# Side-chain replacements in a nanobody designed against a TnsA endonuclease N-terminal domain-containing protein

The target is a TnsA endonuclease N-terminal domain-containing protein from Hyphomicrobiales.

Target sequence: MVTGHGEHVPDFWMRDTDGVSWLLDAPDRKLSCNPEVLLDAALAEGRRYRLVDSSEIYDGFRLRNAKDLLRYSGHNASLGDRVRLLSALEEHGSLPFADCLRAIHETQPVAALASLILHGFVEVELDDGLIGPETMVRRIRA

Starting nanobody, numbered sequentially rather than by an antibody scheme: DVQLVESGGGLVQPGGSLRLSCAASESSESLRRMAWYRQGPGEQRELVAVILSNSRTEYADSVKGRFTISRDNAKNMVYLLMSNLRPEDTAVYYCNRIEGEPWGQGTQVTVSS

A model of the two together, with the target as the first chain:
């Protein structure tokens, strides 16, 4: 990508489970410009930019996904919403996150689904990308 | 149409137990997910316990650990075993398919000393 300070070639490229392209630099990379300049240049190309620290290399996306879910730790999904979601997953095996939101009728859909994940009723993959509309949700087998 | 008839209610002391029964007039695909609801005096009907088509169960927090839903498909019966009953469990109890209509007469459970 090209900036006002010259061309920058990122250390890595990846695509998350939502199809979003990421341009990434390793934690020990010496940067010739402010990371915010690199972020803006990536956005101009329809991509995202991050400077990865060493802990993220070993955790993948798990910590960020867990932090995002924990914002809803105080929410309680109704029994009706829980049963509706579990019934849908019984029929389909798994569903995209966006489709699971349509099963939530009595409370805030995102908060309820996040709460159901946190309380162990359903699960999502936390390591392969950021949670988004296409993230697959599965019932947790007892 | 399949008819559902509730029975087994009564007067019981706190800490006591009751088993409610729900008889279906015939088997039906529409009855593979069944539920017990209850309605207390002046309250809205609330979902209490559910049995899913794979026989997994789900409960309202207020009854979890005290109530057990079960079924016998050969007899077209659904049961609710209620134990450690409390005065707040006093209600008319109804069985139905999940989000189904119409409602039967229900069976009265009264928990009082």
């Amino acid at each position: 990508m090209v900036t006002g300070h010259g061309e920058h070639v990122p250390d890595f490229w990846m695509r998350d489970t939502d199809g979003v392209s990421w341009l990434l630099d390793a934690p020990d990379r010496k940067l010739s410009c402010n990371p915010e300049v690199l972020l803006d240049a990536a956005l101009a190309e329809g991509r995202r930019y991050r400077l990865v620290d060493s802990s993220e290399i070993y955790d993948g996306f798990r910590l960020r996904n867990a932090k995002d879910l924990l914002r809803y730790s105080g929410h309680n999904a109704s029994l009706g919403d829980r049963v509706r979601l579990l019934s849908a997953l019984e029929e389909h095996g798994s569903l995209p996150f966006a489709d699971c939101l349509r099963a939530i009728h009595e409370t805030q859909p995102v908060a309820a689904l996040a709460s159901l994940i946190l309380h162990g009723f359903v699960e999502v993959e936390l390591d392969d990308g950021l949670i988004g509309p296409e993230t697959m949700v599965r019932r947790i087998r007892a | 149409d399949v008819q559902l008839v509730e029975s087994g209610g009564g007067l019981v002391q706190p800490g006591g137990s009751l088993r409610l029964s729900c008889a279906a007039s015939e088997s039906s695909e529409s009855l593979r997910r069944m539920a017990w609801y209850r309605q207390g005096p002046g309250e809205q009907r609330e979902l209490v316990a559910v049995i899913l088509s794979n026989s997994r169960t789900e409960y309202a927090d207020s009854v979890k650990g005290r109530f057990t839903i079960s079924r016998d498909n050969a007899k077209n019966m659904v049961y609710l075993l209620m134990s450690n009953l409390r005065p707040e469990d006093t209600a008319v109890y109804y069985c139905n398919r999940i989000e189904g209509e119409p409602w039967g007469q229900g069976t009265q459970v009264t928990v009082s000393s």

All structures and binding outcomes described here are computed predictions, not measurements.

## 1. N54S

Replacing N54 in the binder's CDR2 with serine is predicted to be very helpful. The starting design cannot be placed reliably on the target, whereas in the mutant S54 hydrogen bonds to the helical target residue E90 through both side chain and backbone. A short hydroxyl plausibly suits that carboxylate. This mutant becomes the parent sequence.

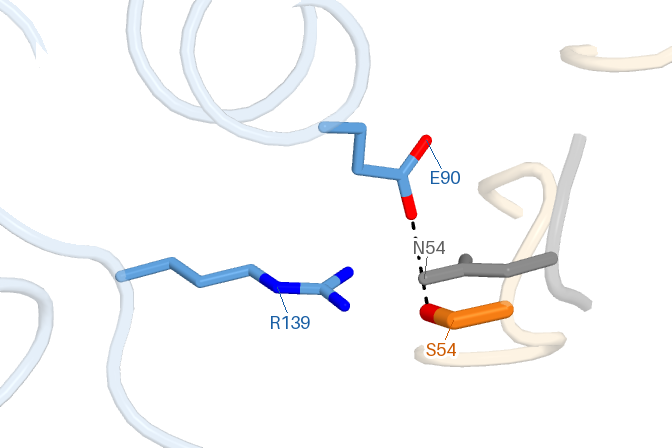
N54S near target E90 and R139, with the old side chain in gray, the new one in orange and target residues in blue. These views use one predicted model apiece and draw its polar contacts as dashes; some don't hold up in repeat predictions, and the text doesn't count them.

## 2. Y59V

The CDR2 replacement Y59V is predicted to be harmful. Tyrosine and valine make the same backbone hydrogen bond to target R82, so the contacts do not explain the decline. The parent sequence keeps Y59.

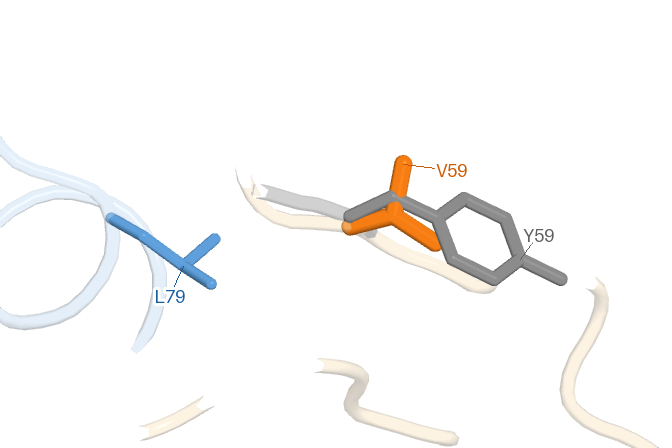
Y59V beside target L79.

## 3. E99P

In CDR3, E99P is predicted to be very harmful. Binder E99 forms a salt bridge with target R84, and the mutant has no dependable binding pose. Proline removes the negative charge and also constrains the backbone, either of which could matter. E99 stays.

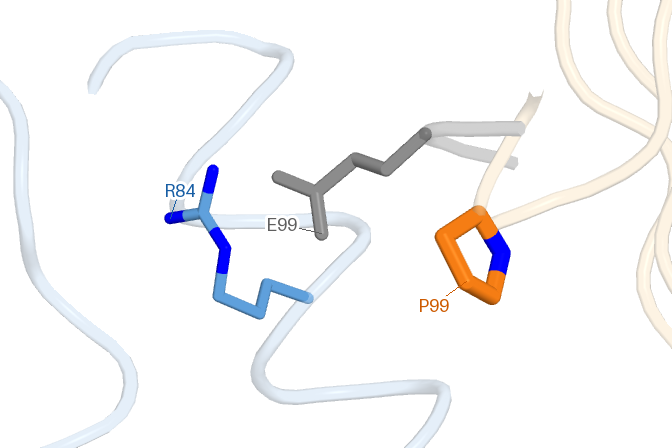
E99P overlaid on the parent's pose, with target R84.

## 4. R33H

Histidine in place of R33 in CDR1 is predicted to be harmless. The arginine rests against target S87 and E91, hydrogen bonds to the S87 backbone and forms salt bridges with E90 and E91. Histidine only leans on S87, and binder S53 loses its backbone hydrogen bond to E90. These polar contacts appear dispensable, but with no gain the parent sequence is unchanged.

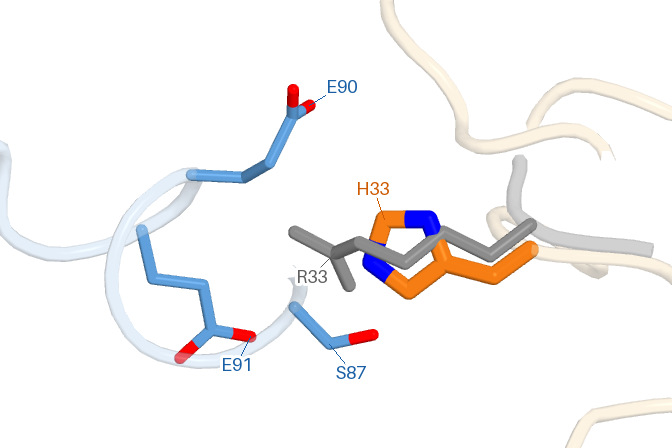
R33H with target S87, E90 and E91.

## 5. I98F

Introducing I98F into CDR3 is predicted to be helpful. Isoleucine contacts only target V83, while phenylalanine spreads over G80, V83 and R84. The ring probably benefits from the room that glycine leaves on the helix surface.

Binder R33 trades its backbone hydrogen bond and packing with target S87 for a different hydrogen bond to that residue, and loses its salt bridge to E90. Binder E99 now lies near the similarly charged target E106. F98 is carried forward.

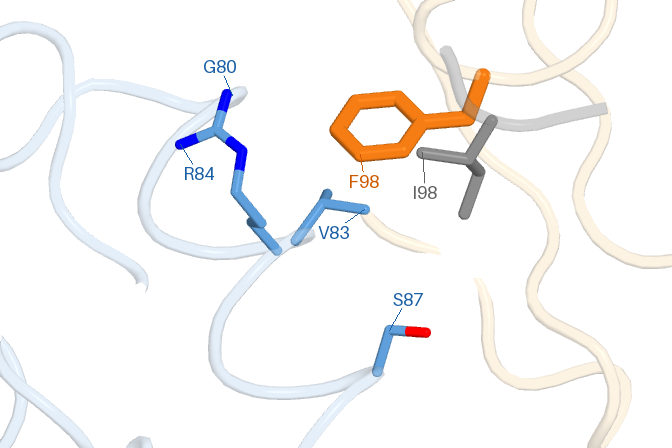
I98F with target G80, V83, R84 and S87.

## 6. Y59V

With F98 present, Y59V is predicted to be harmless. The binder's backbone hydrogen bond to target R82 again survives, as it needs no particular side chain. Nothing in the contacts accounts for the difference from mutant 2, and Y59 is retained.

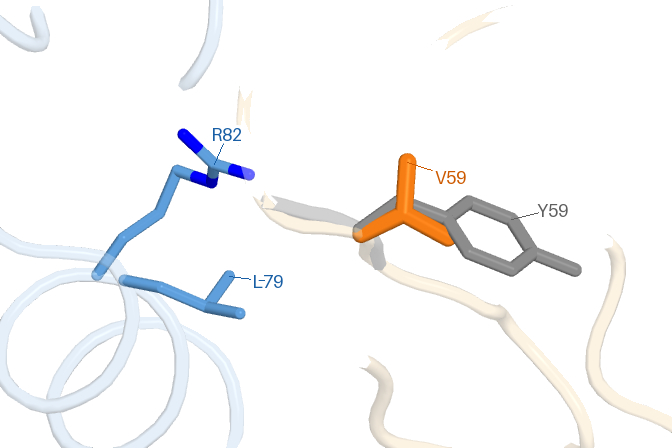
Y59V with target L79 and R82.

## 7. E58A

Shortening E58 in CDR2 to alanine is predicted to be very harmful. The glutamate pairs with target R82 in a salt bridge and lies against V83 and L86, whereas alanine only grazes L79, R82 and V83. Binder R33, L52 and R56 also lose their respective contacts with target S87, E90 and L86. Both charge and reach probably help seat the binder, and E58 stays.

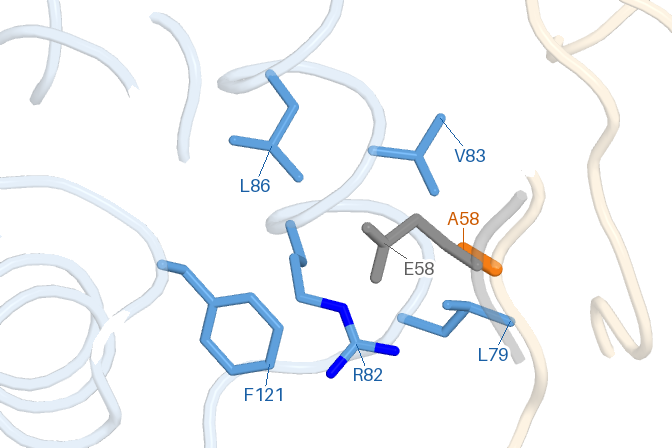
E58A with target L79, R82, V83, L86 and F121.

## 8. E99W

Tryptophan at CDR3 position 99 is predicted to be very harmful. It removes the binder's negative charge near target E106, but also the salt bridge to R84, and the mutant cannot be placed with confidence. Aromatic bulk seems a poor substitute for the ion pair, so the replacement is dropped.

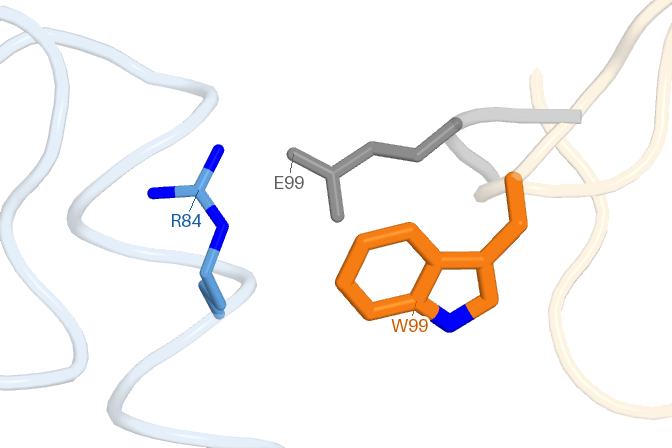
E99W superimposed on the parent's pose, with target R84.

## 9. E99I

The smaller hydrophobic replacement E99I is likewise predicted to be very harmful. Isoleucine cannot reproduce the salt bridge to target R84, and no reliable pose emerges. Size alone is therefore unlikely to explain the tryptophan result. The parent sequence keeps E99.

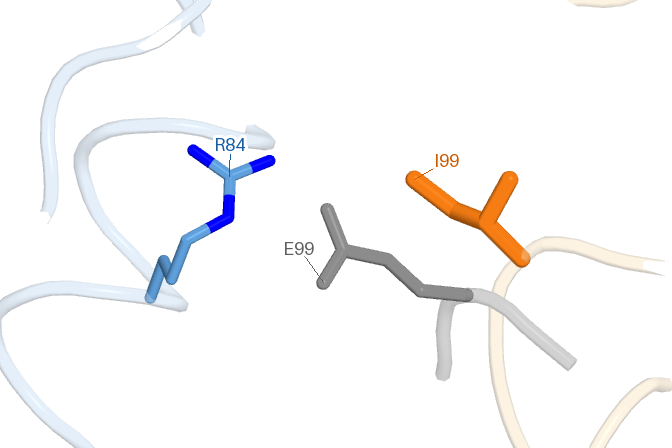
E99I modelled in the parent's pose, with target R84.

## 10. V50I

Although it adds just one carbon, V50I in CDR2 is predicted to be very harmful. Both side chains sit against target V83, and the only other change is that binder E99 no longer lies close to target E106. The contacts do not explain so large a decline, though a tight fit at V83 is possible. V50 remains.

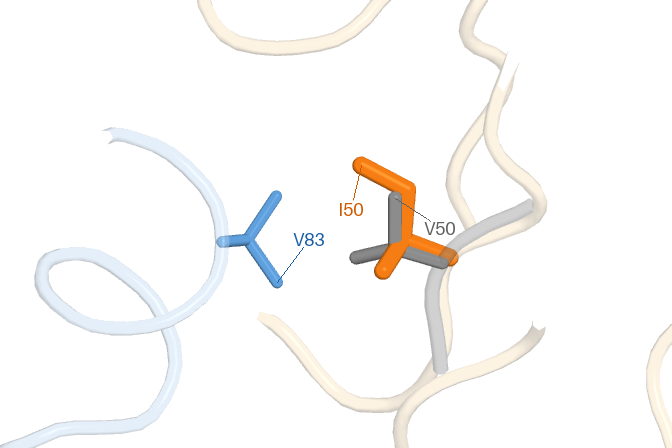
V50I against target V83.

## 11. L52I

Exchanging L52 in CDR2 for its isomer isoleucine is predicted to be harmful. Leucine lies against target E90, while isoleucine meets V83, L86 and S87 instead. Binder R33 gains packing with target S87, but binder S54 loses its hydrogen bond to E90. The new contacts apparently fail to compensate for the weaker hold on E90, and L52 is kept.

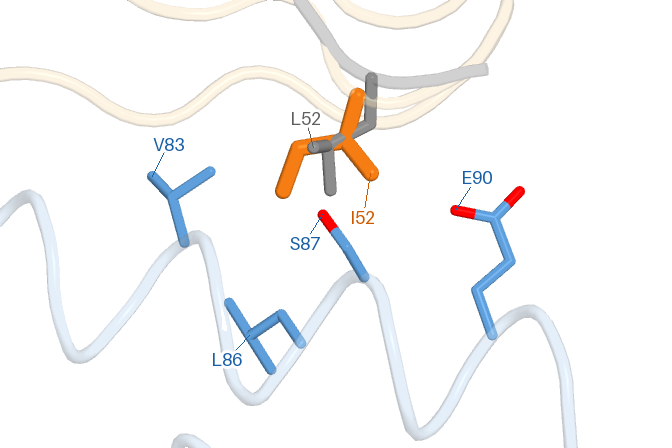
L52I with target V83, L86, S87 and E90.

## 12. E99S

A serine at CDR3 position 99 is predicted to be harmful, though less so than proline, tryptophan or isoleucine. The salt bridge to target R84 disappears, and S99 makes no lasting contact with the target. Every replacement tried here removes the charge and fares worse, suggesting that this ion pair outweighs any repulsion from target E106. E99 stays.

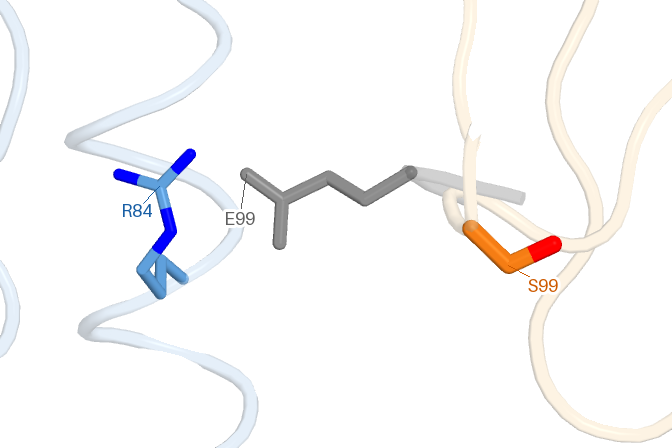
E99S near target R84.

## 13. S54H

The CDR2 replacement S54H is predicted to be harmful. Serine hydrogen bonds to target E90, but histidine only brushes it, and binder L52 also loses contact with E90. Binder R33 regains its salt bridge to E90 and its packing against S87, and binder S53 gains a hydrogen bond to E90. The ring may fit too poorly for these gains to compensate, and S54 is retained.

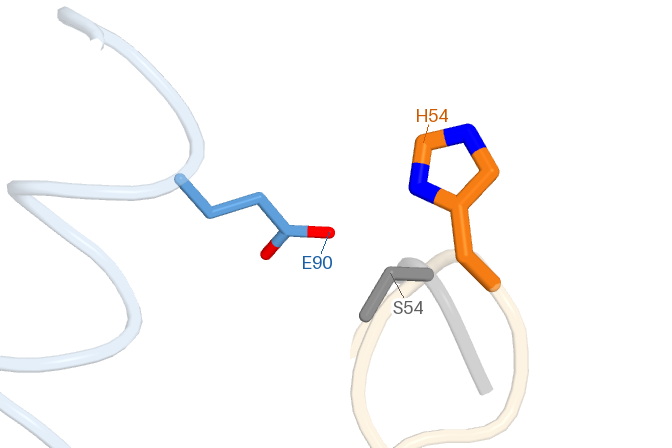
S54H beside target E90.

## 14. R33N

Asparagine at CDR1 position 33 is predicted to be helpful. Both residues hydrogen bond to target S87, so the contacts do not reveal the source of the gain. A compact amide may supply that bond at less cost than a long, flexible, charged arginine. N33 enters the parent sequence.

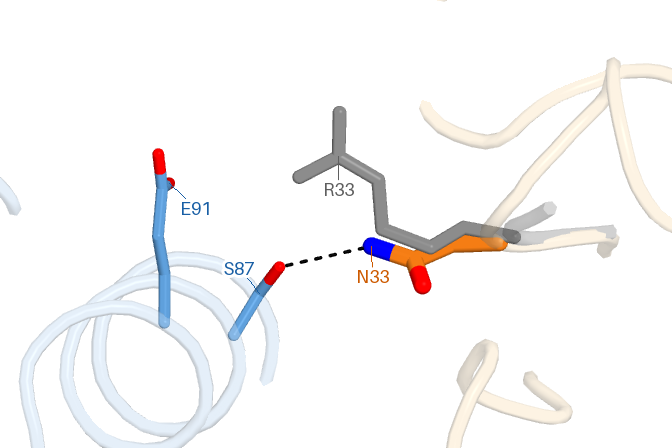
R33N with target S87 and E91.

## 15. N33H

At the same position, N33H is predicted to be harmless. Histidine keeps the hydrogen bond to target S87 and adds packing against it, while binder L52 loses contact with target E90. These changes may offset each other. With no improvement, the parent sequence keeps N33.

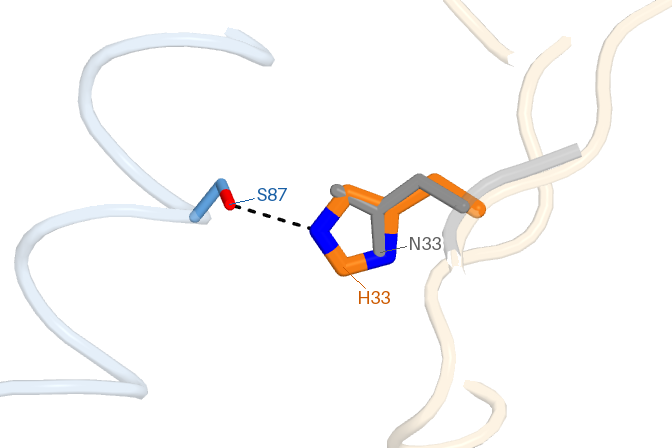
N33H beside target S87.

## 16. S54T

Adding a methyl group through S54T in CDR2 is predicted to be harmful. Threonine preserves the hydrogen bond to target E90 and also presses against it, but binder L52 loses its contact there, as it does with histidine at position 54. Larger side chains may crowd this part of the loop. S54 stays.

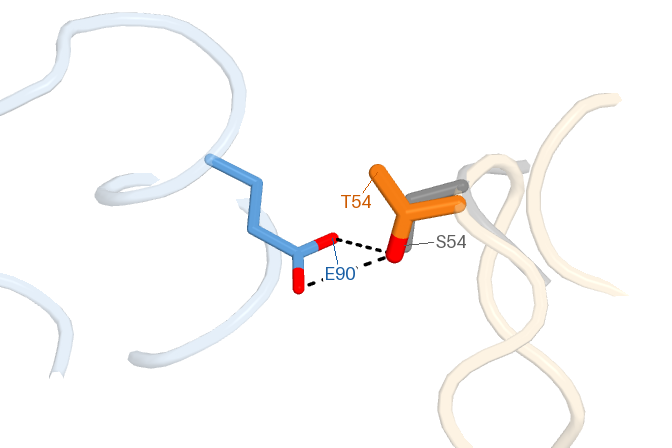
S54T with target E90.

## 17. R56I

In CDR2, R56I is predicted to be harmful. The arginine lies along target L86 and hydrogen bonds to the backbone of I140 in a target loop. Isoleucine loses both interactions and contacts target R139 instead, while binder S54 gains packing against target E90. Arginine's length and donor groups probably let it bridge helix and loop, and R56 is kept.

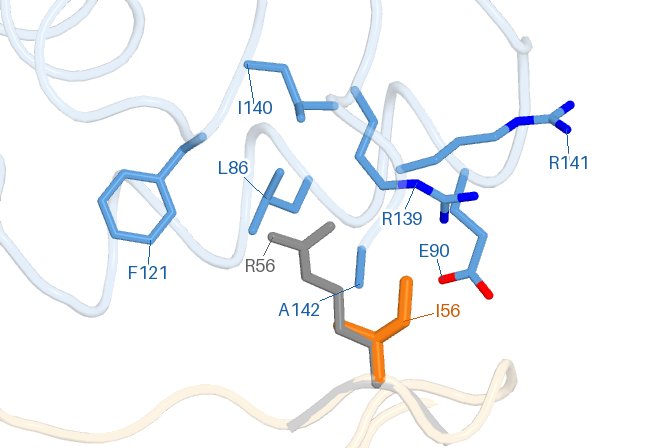
R56I with target L86, E90, R139, I140 and neighboring residues.

## Final design and target preferences

The best design is mutant 14, which carries R33N, N54S and I98F. It has a confidently modelled interface and is predicted to bind far better than the starting nanobody.

Final sequence: DVQLVESGGGLVQPGGSLRLSCAASESSESLRNMAWYRQGPGEQRELVAVILSSSRTEYADSVKGRFTISRDNAKNMVYLLMSNLRPEDTAVYYCNRFEGEPWGQGTQVTVSS

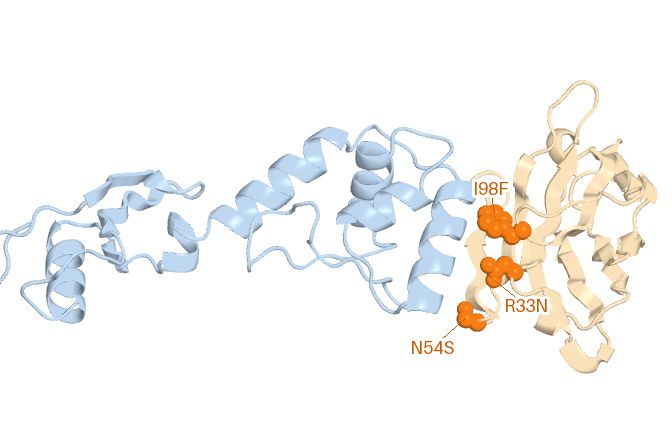
The final complex, with the target in pale blue, the binder in pale orange and side chains that differ from the start as orange spheres.

The predictions favor a binder that follows the target helix from L79 to E90, with glutamates at binder positions 58 and 99 pairing with target R82 and R84. Beside them, the preferred nonpolar residues are F98 over target G80, V83 and R84, V50 against V83, and L52 against E90. Framework L47 covers target L79, although it is not varied here.

For polar contacts, the models favor a small serine at binder position 54 for target E90, asparagine or histidine at 33 for S87, and arginine at 56 to reach L86 and the I140 backbone. Binder position 59 bonds to target R82 through its backbone, with tyrosine the safer choice.

The predictions argue against removing either glutamate's charge, enlarging binder position 54, or placing isoleucine at 50, 52 or 56. Additional contacts do not reliably help, particularly when they come at the expense of the hold that binder L52 and S54 have on target E90.